The target was the toxin-antitoxin system YwqK family antitoxin from Helicobacter didelphidarum.

Target sequence: MMKKIAFIMIFGALSLQSVGYTSGVVVDSIKSSGDSSHSPECKNNEDKIKGCMERVYYSNGNLLREIPYKDGKIEGIKKEYHENGNLLREIPYKDDKRDGVEKRYGEDGSLRFSITFENGKAISGKCGNGKTIDSQKLRELWRLDKSRLGCD

Starting minibinder sequence: MIIAEEWYERNKDKIEKKIKQIEEAVKEKDEDKLYYLISELFDLPIAPSIRKELIKYMDKLIKEIKSQ

Here is the predicted structure of the unmutated complex.
């Protein structure tokens, strides 16, 4: 069990690093964009207390995730994107917990499903076509696979 | 700016700790804890290739806990 964990971490890290990654390309294209927006980029924990946005990118330079912080906690709408740049999901957070309606989208921009959270807990879900998601299937949300939710 | 690889390197101890907690939940036969911890793991901005391998591993652990 422990040797498999180490293998996964080593293999994943090697794959990411060995594909011709360079620091120069990443730095130039992103810092300029960050300074022109309303939320400052998170640089340290003090910024997360004052309020800031943490942005993470794919190796191709496209945005992967935006995480809003306030008072040291995730607060506001966390956004994730497909590698092609289209929105993948919007996740409302309050006090470090999911609270409100999460929406998930396909690579083509179509709504796949939405999940209502209260205080970090998924309480209901609805497919893009309006069909209600079976409550027992809500535990499969982590897969990002709508077929496991019965949304066909 | 932080790319997913750099984020992973800054946070790999958090990821490894979470995986260890998931494995302990399997050992304890605590299915509710297992699914909760898996959901927390996959909230992290993990690169697609690493996410794919982690999904395979979590599926193995889910089968293990259910097999009694």
């Amino acid at each position: 069990m422990m040797k498999k964990i180490a293998f996964i971490m080593i293999f994943g890290a090697l794959s990411l690093q060995s594909v011709g990654y360079t620091s120069g390309v990443v730095v130039d294209s992103i810092k300029s964009s960050g300074d022109s927006s309303h939320s400052p980029e998170c640089k340290n924990n003090e910024d997360k207390i004052k309020g800031c946005m943490e942005r993470v990118y794919y190796s191709n330079g496209n945005l992967l995730r935006e995480i809003p912080y306030k008072d040291g906690k995730i607060e506001g709408i966390k956004k994730e994107y497909h590698e092609n740049g289209n929105l993948l999901r919007e996740i409302p957070y309050k006090d470090d917990k999911r609270d409100g309606v999460e929406k998930r989208y396909g690579e083509d921009g179509s709504l796949r499903f939405s999940i209502t959270f209260e205080n970090g807990k998924a309480i209901s879900g609805k497919c893009g076509n309006g069909k209600t998601i079976d409550s027992q299937k809500l535990r499969e949300l982590w897969r990002l696979d709508k077929s496991r939710l019965g949304c066909d | 700016m932080i790319i997913a690889e750099e984020w992973y390197e800054r946070n790999k101890d958090k990821i490894e700790k979470k995986i260890k907690q998931i494995e302990e939940a399997v050992k304890e036969k605590d299915e509710d804890k297992l699914y909760y911890l898996i959901s927390e793991l996959f909230d992290l901005p993990i690169a697609p290739s690493i996410r794919k391998e982690l999904i395979k591993y979590m599926d193995k652990l889910i089968k293990e806990i259910k097999s009694q």

All structures and binding outcomes were predicted from models of the target–binder complex, and none was measured.

The predicted effect of binder substitutions E9D and I38R, judged against the starting template, was a reduction in binding. In the template, E9 grazed target A13 and I38 rested against target W142. The mutant could not be placed reliably on the target. Replacing a hydrophobic partner of that tryptophan with a charged residue may have been costly, although I38R was not tested alone.

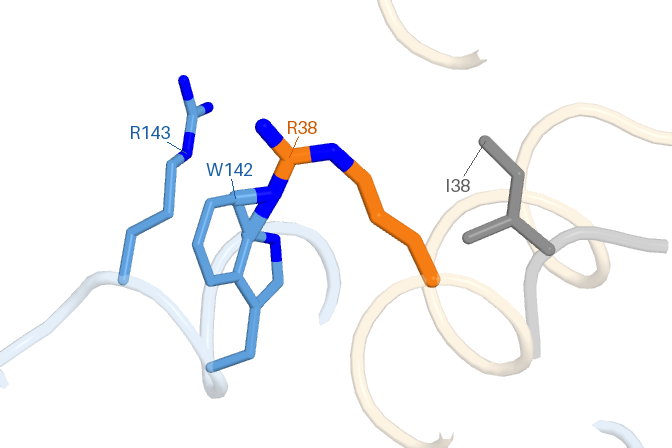
Binder I38R near target W142 and R143, with the old side chain in gray, the new one in orange and target residues in blue. Here and below, any dashes link polar atoms that lie close in one sampled model; the text goes by what most predictions agree on, which may be fewer bonds.

The mutant bearing Y36K and I55E was predicted to outperform the template. Binder position 36 had no stable contact before or after, and E55 lay against target W142 as the isoleucine had. The binder shifted, its R51 gaining a hydrogen bond to the target W142 backbone while its D43 lost bonds to target R89 and Y93. Glutamate may have suited the neighborhood of target R143. This mutant became the template.

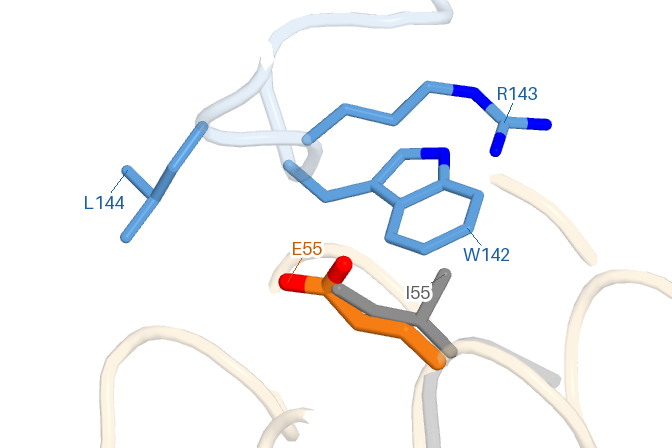
Binder I55E with target W142, R143 and L144.

With F42R and D43R applied, binding was expected to weaken greatly. Binder F42 had contacted target W142, while D43 had formed a salt bridge with target R98 and backbone hydrogen bonds to target R65 and K78. No dependable bound arrangement emerged. Two arginines facing this already basic surface were probably repelled.

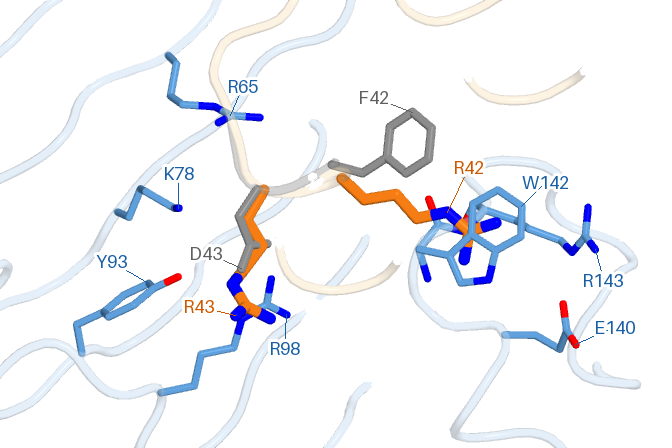
Binder D43R and F42R, overlaid on the earlier design's pose, with target R65, K78, R98 and W142.

The modeled effect of E31R, Y35E and Y57F was weaker binding. Binder E31 had paired with the charge of target R139, Y35 had lain along the same arginine, and binder Y57 had contacted target M2. The mutant's position was uncertain, so the charge reversal opposite target R139 was only a plausible cause.

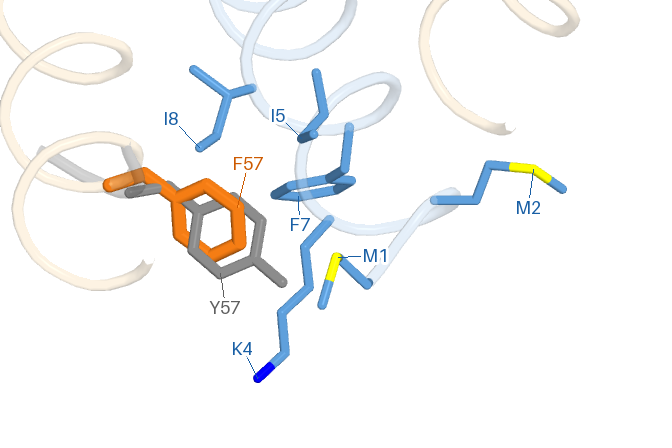
Binder Y57F with target M2, K4, I5 and F7.

The mutant carrying I19Y and K60Q performed like the template in the prediction. Neither binder position had held a stable contact. In a shifted pose, Y19 reached target I5 and M9, Q60 brushed target K4, and binder E5, E23 and I50 also met the target's N-terminal region. These additions brought no evident advantage, and the template was retained.

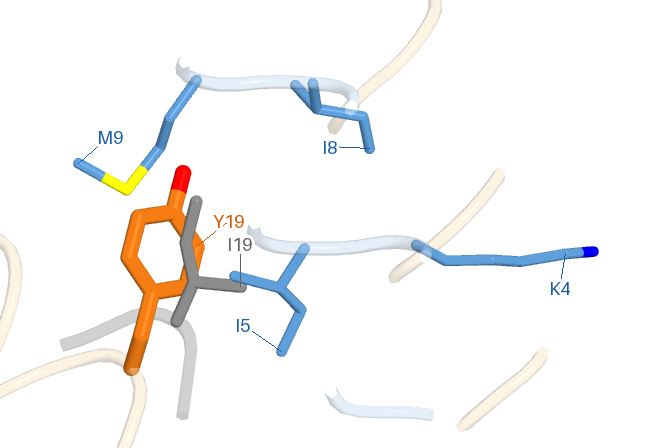
Binder I19Y with target K4, I5, I8 and M9.

When M1V and D59W were introduced, predicted binding weakened. Binder M1 had rested on target Y57, and D59 in helix 3 had formed a salt bridge with target R143. The model could not settle the mutant's placement. Tryptophan could not supply that charge pairing, but the shorter side chain at position 1 may also have contributed.

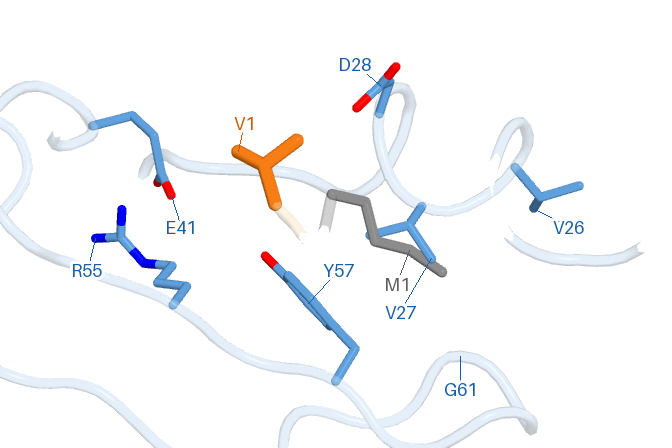
Binder M1V with target V26, R55 and Y57.

The computed effect of I3T and L44I was neutral. Binder I3 had packed against target Y57, whereas T3 only skimmed target V56, Y57 and Y58. The binder moved, and its loop position 44 lost a backbone hydrogen bond to target R65. Neither substitution was kept at this stage.

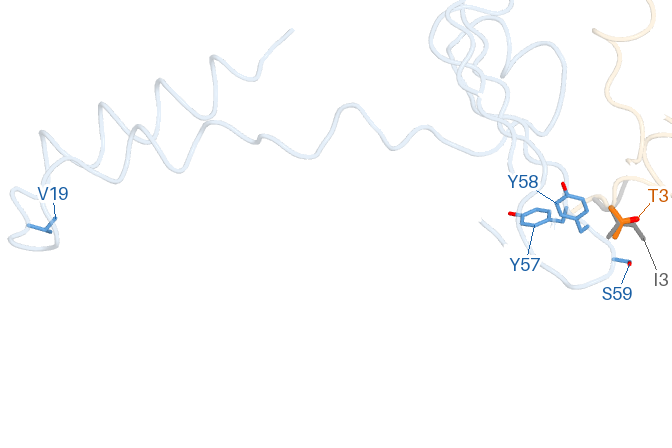
Binder I3T with target Y57, Y58 and S59.

The mutant combining I3T with I46L was predicted to outperform the template by a wide margin. Binder T3 again skimmed target V56, Y57 and Y58, and L46 touched target L64 as lightly as I46 had. In the shifted pose, binder D43 regained its salt bridge with target R89, and R51 lost its bond to the target W142 backbone. Comparison with the preceding mutant suggested that the choice of loop substitution mattered, though these contacts hardly explained so large a gain. This mutant became the template.

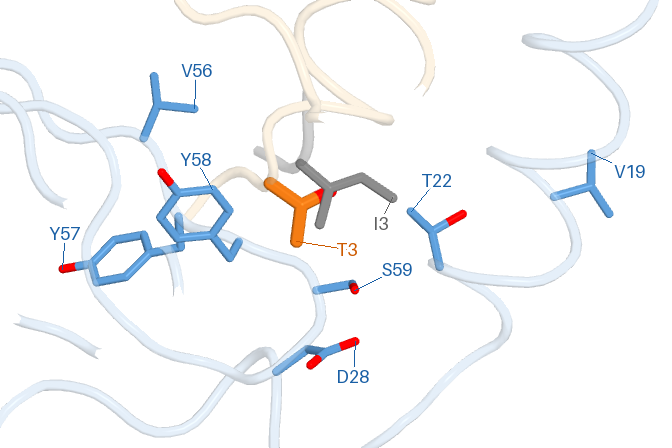
Binder I3T with target V56, Y57, Y58 and S59.

With R10Q and S39E applied, binding was expected to remain about the same. Binder position 10 stayed without a stable contact. S39 had grazed target W142, and E39 also approached target R98 and F117 but formed no salt bridge. The pose shifted, bringing binder K66 near the like charge of target R139. The template was unchanged.

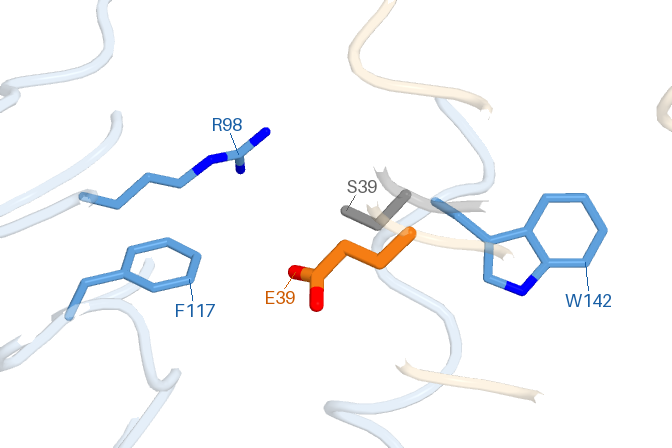
Binder S39E with target R98, F117 and W142.

The predicted effect of M1F, E55L and I62F was a large reduction in binding. Binder F1 still contacted target Y57, and L55 and F62 still contacted target W142. However, the salt bridge that E55 made with target R143 in this template disappeared. That loss, or a poorer fit of the bulky rings, may have accounted for the decline.

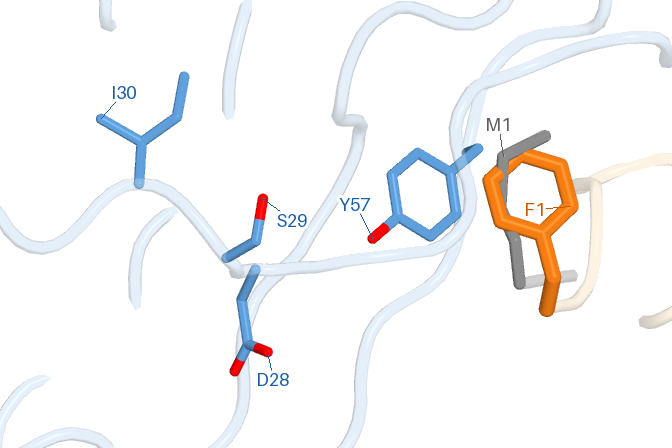
Binder M1F with target D28, S29, I30 and Y57.

The mutant bearing E5Q, I19F and L54I fell far below the template in predicted binding. As the pose shifted, binder position 5 exchanged a marginal contact with target S59 for packing against target Y21, and position 19 moved from target F7 to I8. Binder position 54 had no stable partner in either design. These exchanges did not explain the drop.

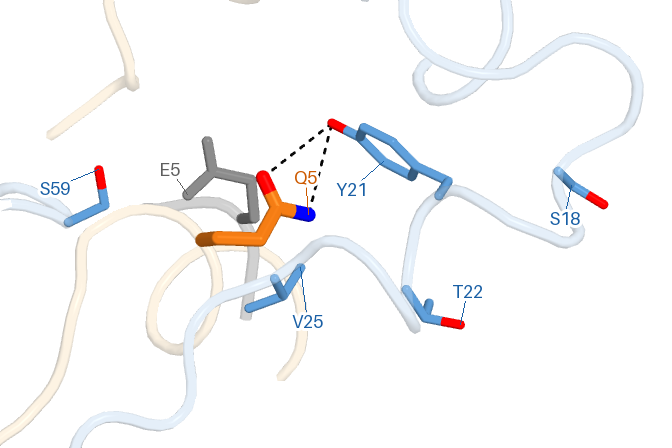
Binder E5Q with target S18, Y21, T22 and S59.

When T3M and D43G were applied, modeled binding weakened sharply. Binder M3 left target V56, Y57 and Y58 for S23. G43 made backbone hydrogen bonds to target K78 and Y93, but the aspartate's links to target R65, R89 and R98 were gone. The binder also moved, losing the backbone bond from its A4 to target Y57 and the packing of its I2 and P45 against target V56. Disruption of both anchoring regions probably contributed.

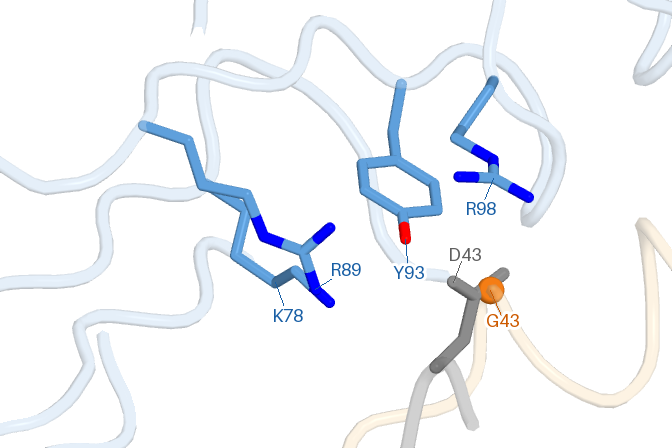
Binder D43G with target K78, R89, Y93 and R98.

The computed effect of E23K and R51Q was a reduction in binding. Binder E23 had lacked a stable partner, and K23 only brushed target M1. R51 had packed against target L144, which the shorter glutamine scarcely reached. This loosening may have outweighed a new contact between binder I50 and target I8 in the shifted pose.

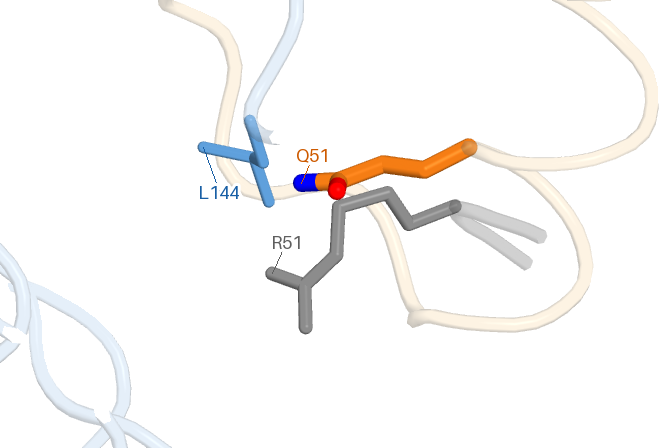
Binder R51Q with target L144.

The mutant carrying E5Q, I19T and E31D was predicted to underperform the template. Binder position 5 traded a light contact with target S59 for one with S15, T19 remained against target F7, and D31 preserved the salt bridge with target R139. Binder R51 even recovered its bond to the target W142 backbone. The contacts offered no clear reason for the decline.

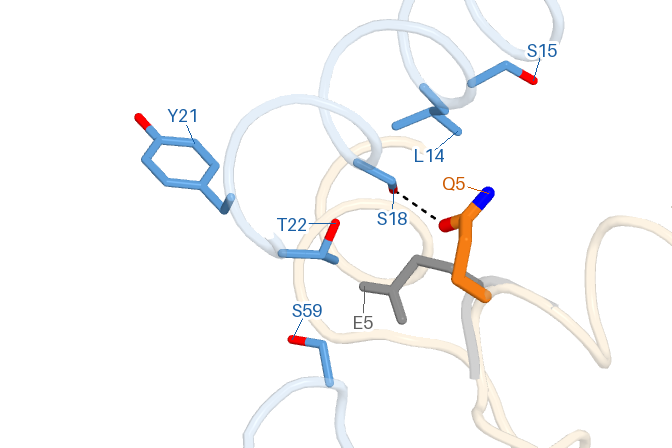
Binder E5Q with target S15, S18, Y21 and S59.

With A4S, Y8W and E9L applied, binding was expected to weaken. Binder S4 kept the backbone hydrogen bond to target Y57. W8 met target I8, M9 and G12 where Y8 had met F11, and L9 packed against target L16 where E9 had grazed S15. Binder R51 again bonded to the target W142 backbone, but D32 lost its salt bridge with target R139 and K66 approached that arginine. Poorer charge matching may have offset the added hydrophobic contact.

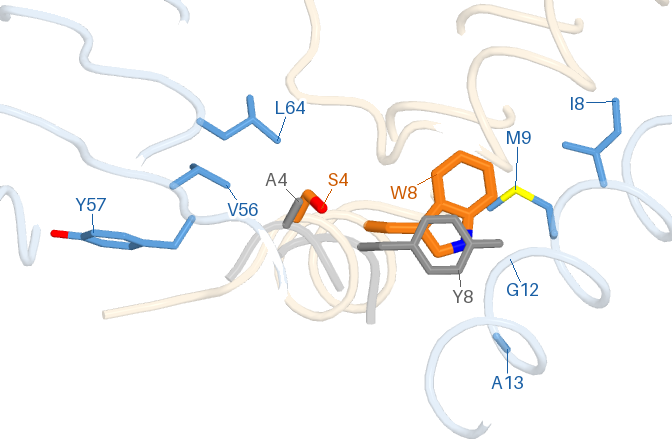
Binder Y8W and A4S with target I8, M9, G12 and Y57.

The modeled effect of Y8I, D43Q and Y57V was neutral. Binder Q43 lost the salt bridges with target R89 and R98 but still hydrogen-bonded to target R65 and K78. In a shifted pose, binder position 8 moved from target F11 to M9, and V57 settled against target K4 and I5 where the tyrosine had grazed F7. A neutral polar residue thus appeared tolerable at position 43, at least in this combination. The template was retained.

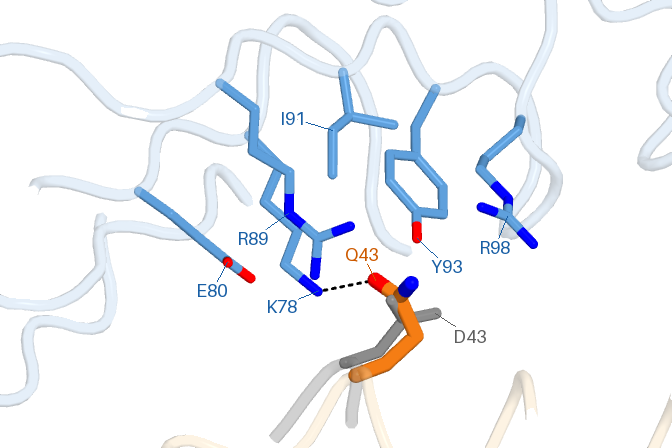
Binder D43Q with target K78, R89, Y93 and R98.

The mutant bearing Y35D and P48R was predicted to underperform the template severely. Binder D35 replaced the tyrosine's packing against target R139 with a salt bridge. R48, in helix 3, lost the proline's contact with target Y58 and found no stable alternative. The new charge pair apparently did not compensate for the surfaces supplied by the two rings.

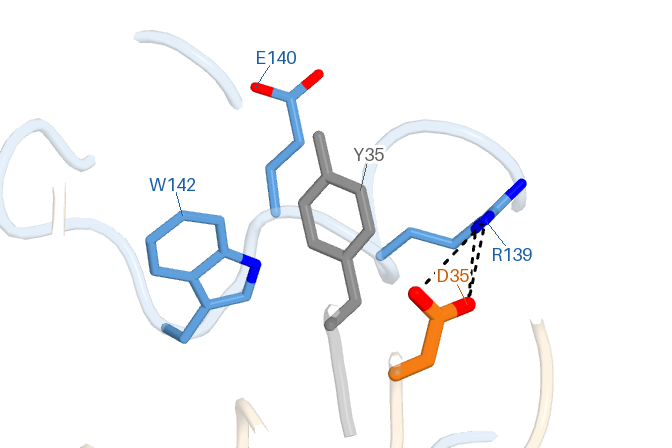
Binder Y35D with target R139, E140 and W142.

When I19T and L44V were applied, predicted binding weakened greatly. Binder position 19 moved from target F7 to M2 and I5, while V44 grazed target M9 as well as R65. The shifted binder gained contacts through E23 and D43, but its A4 lost the backbone bond to target Y57 and its P48 left target Y58. Detachment from this stretch of the target was a likely cause.

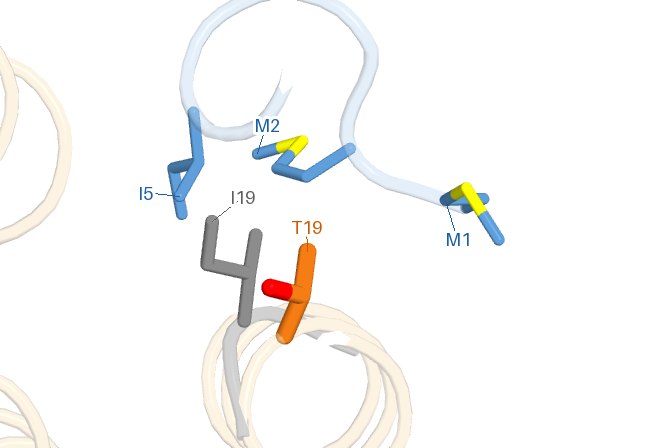
Binder I19T with target M1, M2 and I5, the old binder overlaid on the new pose.

The predicted effect of L44W, A47P and K63E was an improvement in binding. Binder W44 touched target R65 as lightly as the leucine had, and positions 47 and 63 remained without stable contacts. Elsewhere, binder Y8 gained a hydrogen bond to the target I8 backbone, Y35 bonded to target E140 and I50 met target F11, while D43 lost its salt bridge with target R89. The benefit may have been indirect, for example through proline stiffening the loop. All three substitutions were kept.

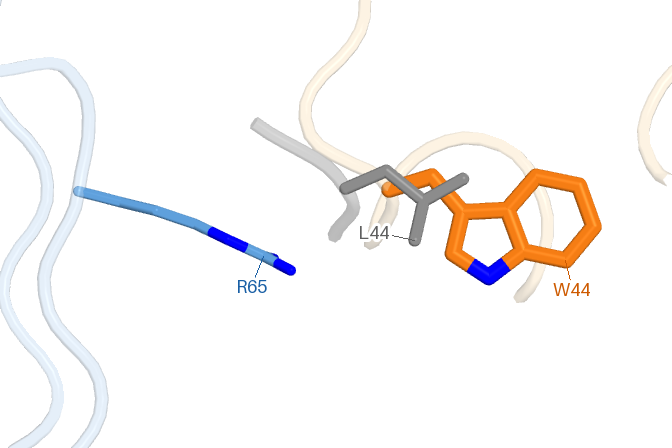
Binder L44W with target R65.

This mutant was the best design overall and was predicted to bind far better than the start, with a confidently modeled interface. It carried I3T, Y36K, L44W, I46L, A47P, I55E and K63E.

Final sequence: MITAEEWYERNKDKIEKKIKQIEEAVKEKDEDKLYKLISELFDWPLPPSIRKELEKYMDKLIEEIKSQ

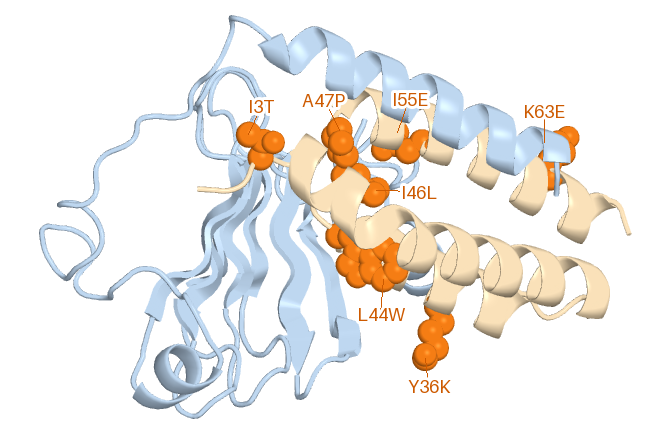
The final complex, with the target in pale blue, the binder in pale orange and side chains differing from the start as orange spheres.

Overall, the predictions favored a binder that surrounded target W142 with hydrophobic side chains (I38, F42, M58 and I62), joined by E55. Acidic binder residues suited the nearby arginines, with E31 facing target R139, D59 facing R143 and D43 facing R98, although glutamine was tolerated at position 43 in one combination. Binder Y35 supplied both a ring against target R139 and a hydrogen bond to E140. A second anchor joined the backbone of binder I2 and A4 to target Y57, flanked by binder P45 against target V56 and P48 against target Y58. Binder Y8 and I50 provided aromatic and aliphatic cover for the target's N-terminal helix, where further contacts brought no reliable gain.

The predictions disfavored mutants with arginine at binder positions 31, 38, 42, 43 or 48, an acid at 35, glycine at 43, or loss of the acid at 55 or 59, as well as poses that broke the backbone pairing with target Y57. Because substitutions were always combined, these assignments remained inferences. The favored designs kept the main anchors and changed residues that mostly lay at the margins of the interface, notably in the binder loop spanning positions 44 to 47.